Researcher: The target is an ABM domain-containing protein from Caulobacterales, with this sequence: MTLILAGSIRIAPERLAELRPHLAAQVEGSRGEPGCLAYALSEDPLDLGLIRVFEHFTDAAALEFHRASPHMAAWRAACAALGVHERRMSSFDVSDYREI

The starting minibinder is: SDEERRRLRRDIEEIMRGMTPKEQRAFLAELLEIAQIVRRAGFLDDDDRGWVEAVEELIAEYARR

Backbone model:
Amino acid sequence: MTLILAGSIRIAPERLAELRPHLAAQVEGSRGEPGCLAYALSEDPLDLGLIRVFEHFTDAAALEFHRASPHMAAWRAACAALGVHERRMSSFDVSDYREI
Amino acid sequence: SDEERRRLRRDIEEIMRGMTPKEQRAFLAELLEIAQIVRRAGFLDDDDRGWVEAVEELIAEYARR
Repeated sequence: MTLILAGSIRIAPERLAELRPHLAAQVEGSRGEPGCLAYALSEDPLDLGLIRVFEHFTDAAALEFHRASPHMAAWRAACAALGVHERRMSSFDVSDYREI
Repeated sequence: SDEERRRLRRDIEEIMRGMTPKEQRAFLAELLEIAQIVRRAGFLDDDDRGWVEAVEELIAEYARR
């Protein structure tokens, strides 16, 4: 059974340019993890300052590895410093999935 | 949860296992600075809280060594 985490975060639109290097670093670090199947932080094309979050991990241990990683720590610091807010996340247990 | 915090603590300790004591102290000092920033800003969710608490617990323990 795999895990999908999906949701969103917000930042003030005027701080978005400052956040972009941190978005890239977090995505790059997360995609390098052995148990990360997919990872995306995507700017919403119509709602400036809204970042869509999609994360897919092999199991709960992979998620814990992700949460403890150095790039995750750096991401937590960037979010705090830049005033990221309104984190809304859902977790889904996935028993079966396939490409369509 | 307490189990997730303990697991996070264990994972952070695993990262440090390849480090010298000097490197471990520097690493934990860096994590503590981040944890303090996150705590002052307010936790975005329980994940941030769990991680911050794990870091604070580790720094307190390693200060006694």

Modeller: Nothing here is measured in a lab; the structures and the effects of edits are all computed predictions.

Researcher: The first step is Leu44Glu/Asp47Gly. The binder's loop residue Leu44 rests against target Val84, His85 and Arg87, and its Asp47, in helix 3, forms salt bridges with target Arg67 and Arg76. What happens?

Modeller: Predicted binding is weaker, with no reliable pose. Losing the bridges or putting flexible glycine in a helix may hurt, but the edits cannot be separated.

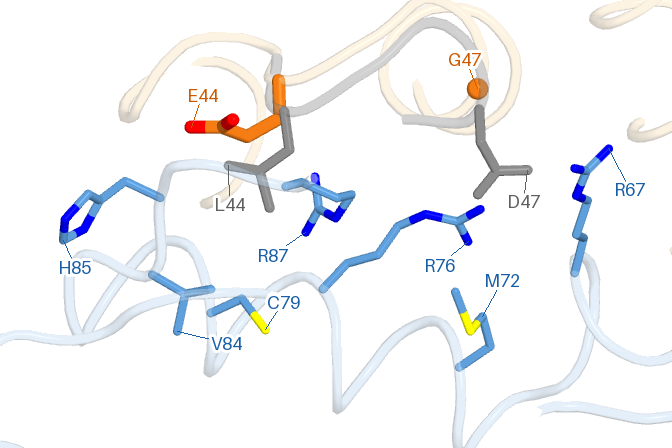
Leu44Glu/Asp47Gly near target Arg67, Arg76, Val84 and Arg87, with old side chains gray, new ones orange and target residues blue. The close-ups each come from a single predicted structure, whose polar contacts are dashed; some don't hold up in repeat predictions, and the text doesn't count them.

Researcher: What about Ile34Tyr? In helix 2, the isoleucine lies against target Ala73 and Ala77.

Modeller: It is predicted to weaken binding. The placement is uncertain, so contacts cannot say why the ring fares poorly in this design.

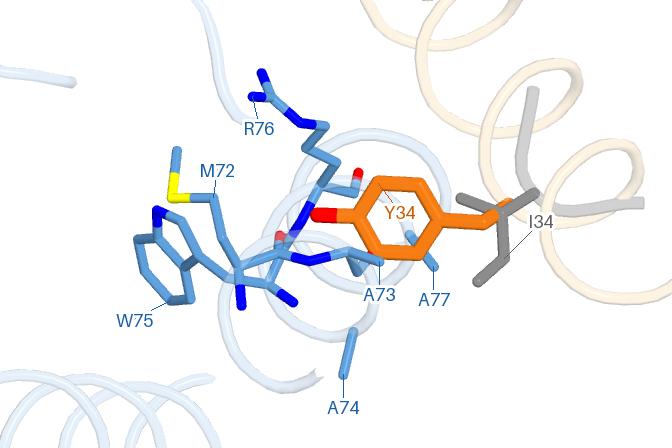
Ile34Tyr laid onto the earlier pose, by target Ala73, Ala74 and Ala77.

Researcher: And Ile34Ser, facing the same alanines?

Modeller: This is a poorer predicted binder, without a dependable pose. Small, polar serine probably covers their methyl groups less well.

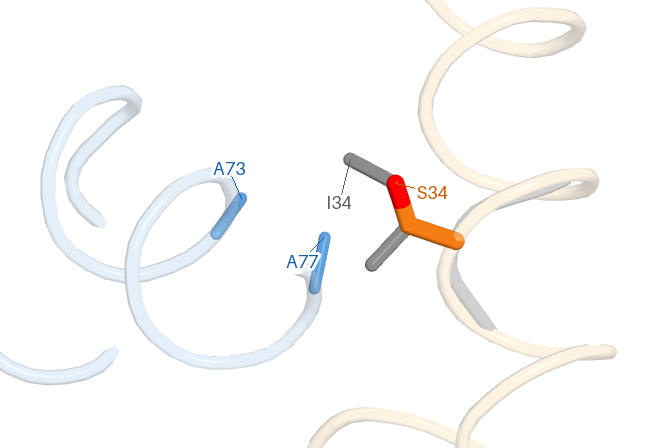
Ile34Ser laid onto the earlier pose, by target Ala73 and Ala77.

Researcher: Next is Asp11Leu/Ile12Ala/Leu31Ala. In binder helix 1, Asp11 grazes target Glu64, Phe65 and Ala68, and Ile12 grazes that same alanine. Leu31, in helix 2, just reaches target Ala73.

Modeller: Predicted binding is weaker, and the pose is unresolved. The alanines may remove packing that supports the binder's helices, though no edit is isolated.

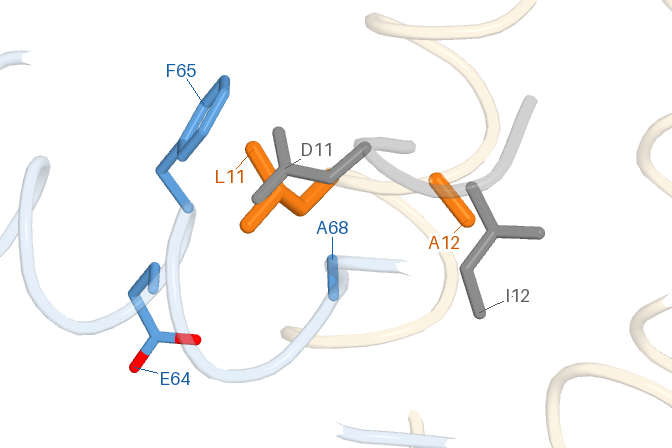
Asp11Leu/Ile12Ala beside target Glu64, Phe65 and Ala68.

Researcher: How does Val38Phe/Trp51Phe/Glu61Ala do? Binder Val38 meets target Arg76 from helix 2. In binder helix 3, Trp51 covers target Ala73 and Arg76, while Glu61 has no lasting partner.

Modeller: It is expected to be a weaker binder, with no trustworthy placement. Crowding at position 38 or a smaller ring at 51 could contribute.

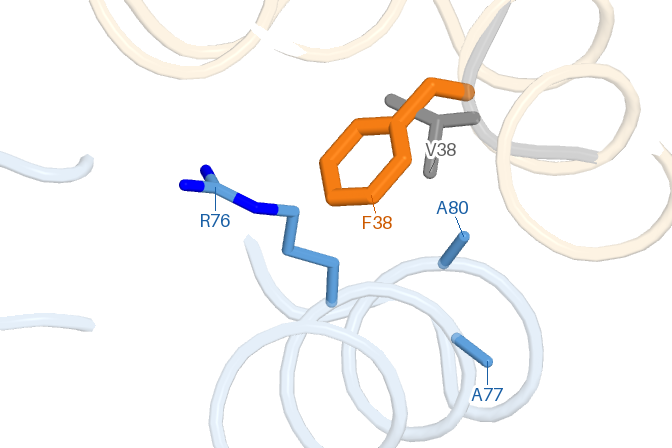
Val38Phe laid onto the earlier pose, by target Arg76, Ala77 and Ala80.

Researcher: Consider Asp11Tyr/Ala41Val/Asp48Tyr. Binder Asp11 has those glancing contacts, Ala41 in helix 2 meets target Ala80, and Asp48 in helix 3 pairs with target Arg76 and Arg87.

Modeller: The combination is predicted to weaken binding and yields no clear pose. Removing a charge between two arginines is one plausible cause, and added bulk is another.

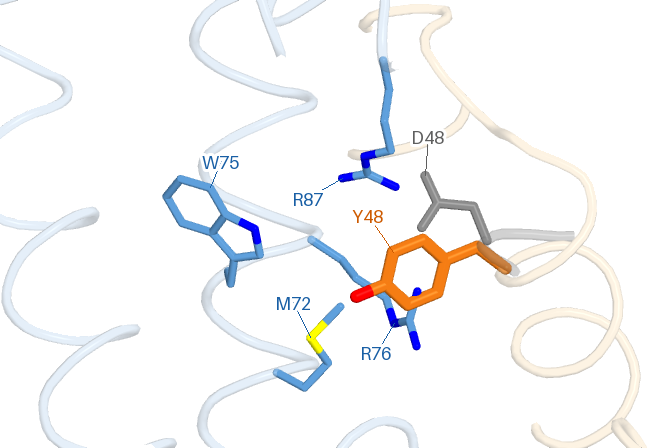
Asp48Tyr laid onto the earlier pose, by target Arg76 and Arg87.

Researcher: What of Arg7Leu/Ala41Leu? Binder Arg7, in helix 1, leans on target Glu64, and binder Ala41 on target Ala80.

Modeller: The result is a poorer predicted binder whose position is uncertain. It may miss a positive charge near the glutamate, or lack room at position 41.

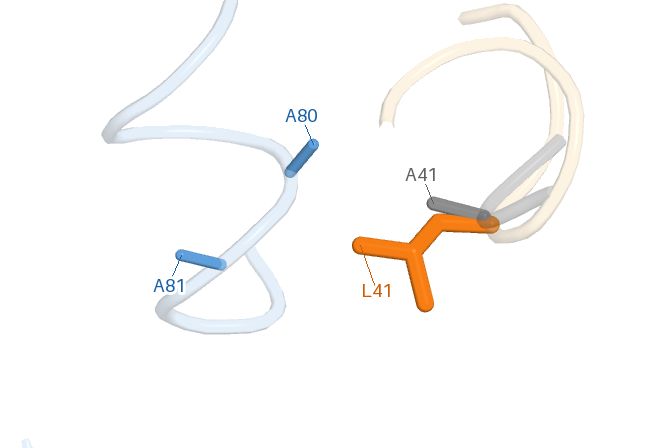
Ala41Leu laid onto the earlier pose, by target Ala80 and Ala81.

Researcher: And Glu4Tyr? This helix 1 glutamate forms a salt bridge with target Arg67.

Modeller: Predicted binding is weaker. No reliable pose emerges, but neutral tyrosine cannot keep the charge pair, which likely matters.

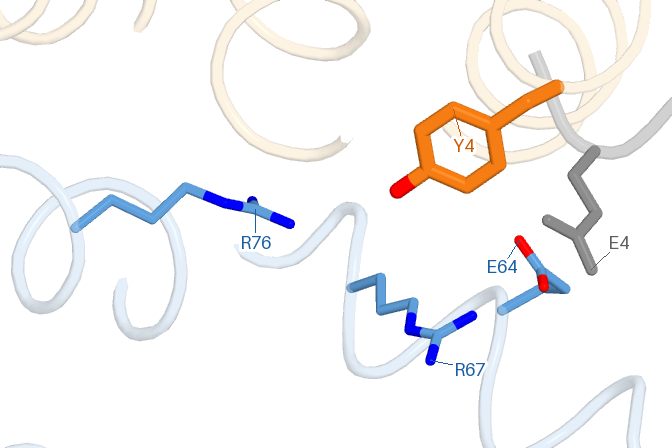
Glu4Tyr near target Glu64, Arg67 and Arg76.

Researcher: Next is Leu8Phe, in helix 1, where leucine sits against target Arg67 and Ala68.

Modeller: Predicted binding is stronger, and this replaces the start as the running best. The ring lies on target Arg67, while binder Asp47 stops packing there but keeps its bridge. A flat aromatic face may suit arginine better.

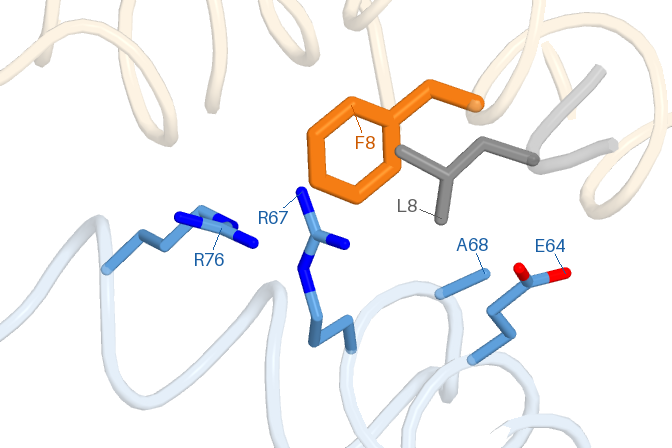
Leu8Phe beside target Arg67 and Ala68.

Researcher: On that design, what does Asp11Asn do? The aspartate now touches target Glu64, putting like charges together.

Modeller: It is predicted to weaken binding greatly, leaving no dependable pose. Removing repulsion ought to help, so the contacts do not explain this.

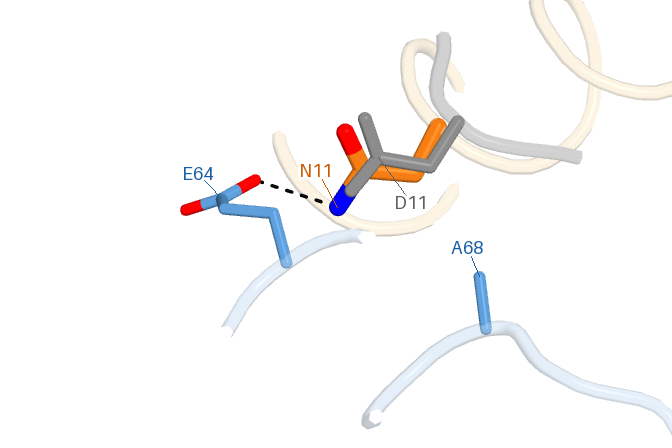
Asp11Asn beside target Glu64 and Ala68.

Researcher: How about Leu31Tyr/Asp47Glu? Binder Leu31 skims target Ala73, and binder Asp47 bridges to target Arg67 and Arg76.

Modeller: This is a better predicted binder, and both edits carry forward. The tyrosine hydrogen-bonds to the backbone of target Ala68 and Ser69 and covers Pro70 and Ala73. The longer glutamate keeps both bridges and also lies along both arginines. Extra reach at either position could account for the gain.

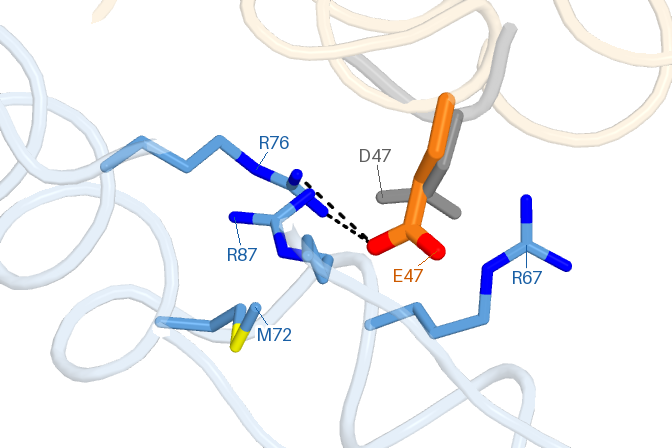
Asp47Glu near target Arg67 and Arg76.

Researcher: The next step is Ile34Tyr on this running best, where isoleucine still meets target Ala73 and Ala77.

Modeller: Predicted binding is much stronger, so the edit stays. Tyrosine spans target Ala73, Ala74 and Ala77, and binder Val38 now reaches target Ala80. The same edit hurt in the starting design; perhaps the intervening edits seat the binder so that the ring can spread over the alanines.

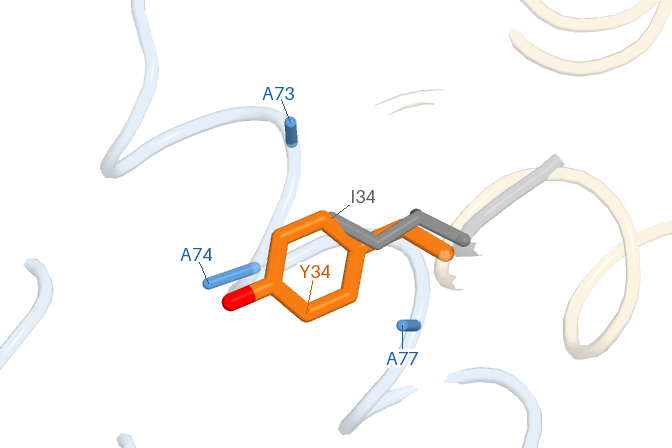
Ile34Tyr beside target Ala73, Ala74 and Ala77.

Researcher: And Phe27Leu? This helix 2 ring rests on target Pro70.

Modeller: Predicted binding is about the same, and the running best stands. Leucine only brushes the proline, while binder Ile15 gains contact with target Phe65, possibly compensating.

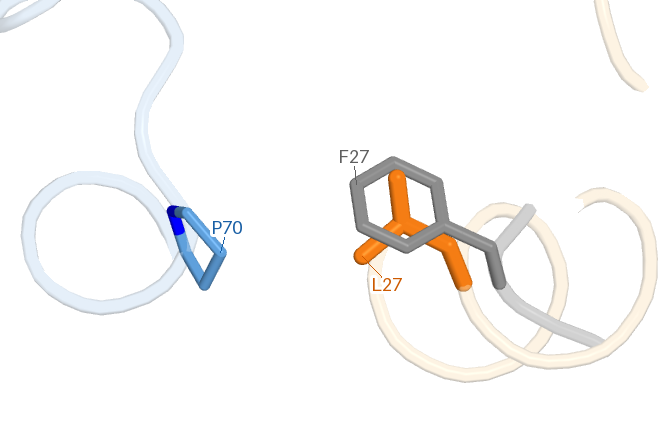
Phe27Leu beside target Pro70.

Researcher: What about Leu44Asp, where the loop leucine meets target Val84, His85 and Arg87?

Modeller: Predicted binding is essentially unchanged, and the edit is not kept. Aspartate merely grazes target Val84, suggesting that the leucine's packing is dispensable here.

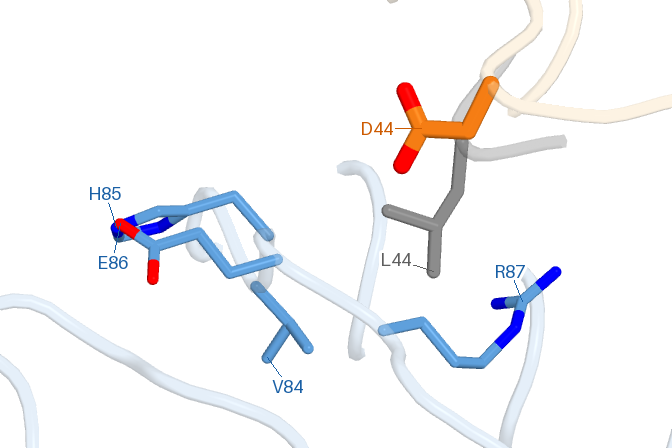
Leu44Asp near target Val84, His85, Glu86 and Arg87.

Researcher: Consider Ile37Arg/Glu47Pro. Binder Ile37, in helix 2, touches target Ala77, and binder Glu47 pairs with target Arg67 and Arg76.

Modeller: This is expected to be a far weaker binder, with no clear placement. Proline removes the charge and may distort helix 3, while arginine may suit the alanine surface poorly. Their shares are unknown.

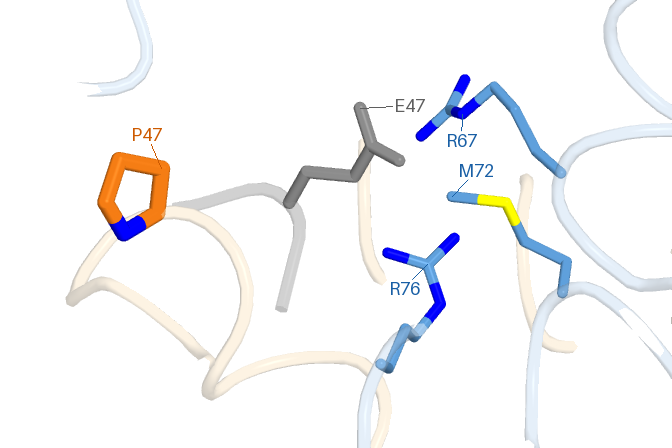
Glu47Pro laid onto the earlier pose, by target Arg67, Met72 and Arg76.

Researcher: How does Asp11Gly/Phe27Leu/Ile59Ala do? Binder Asp11 sits against target Glu64, binder Phe27 against target Pro70, and Ile59, in helix 3, makes no consistent target contact.

Modeller: Together they are predicted to strengthen binding, and all are kept. Glycine just reaches target Ala68, leucine skims target Pro70, and alanine still has no steady partner. Binder Phe8 gains target Arg76 and binder Ile15 gains target Phe65, though binder Glu47 loses target Arg67. Relief of repulsion may contribute, but Asp11Asn shows that removing the charge is not sufficient, and no single edit can take the credit.

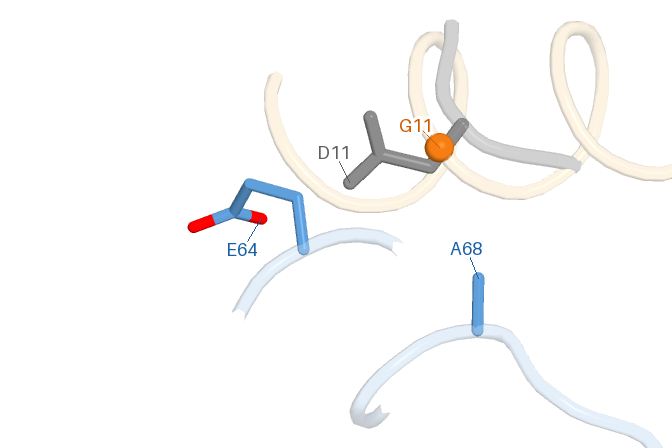
Asp11Gly beside target Glu64 and Ala68.

Researcher: Which design ranks highest overall?

Modeller: That one, carrying Leu8Phe/Asp11Gly/Phe27Leu/Leu31Tyr/Ile34Tyr/Asp47Glu/Ile59Ala. It is expected to be a much stronger binder than the start, and its interface is confidently predicted. Its sequence is: SDEERRRFRRGIEEIMRGMTPKEQRALLAEYLEYAQIVRRAGFLDDEDRGWVEAVEELAAEYARR

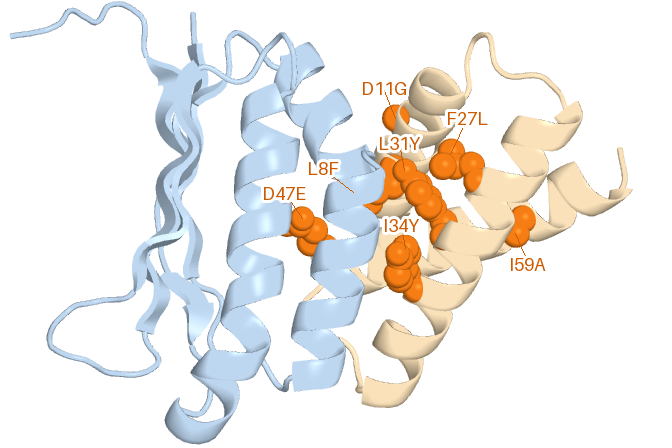
The whole final complex, with the target pale blue, the binder pale orange and side chains that differ from the start as orange spheres.

Researcher: What does this target want from a binder?

Modeller: The predictions favor acidic side chains facing its arginines: binder Glu4 for target Arg67, binder Glu47 and Asp48 for target Arg76, and binder Asp45 and Asp48 for target Arg87.

They also favor aromatic rings. Binder Phe8 and Trp51 lie against the arginines, and binder Tyr31 offers a hydroxyl to the target backbone. Binder Tyr34 covers the alanine patch, though its benefit appears only with the edits at 8, 31 and 47 present. Nonpolar binder Ile15, Ile37, Val38 and Ala41 complete the surface, while positions 27 and 44 tolerate some change.

The predictions argue against tyrosine at binder position 4, asparagine at 11 and serine at 34. With less certainty, because those edits come in groups, they also argue against glycine or proline at 47, losing the acid at 48, and extra bulk at 38 or 41.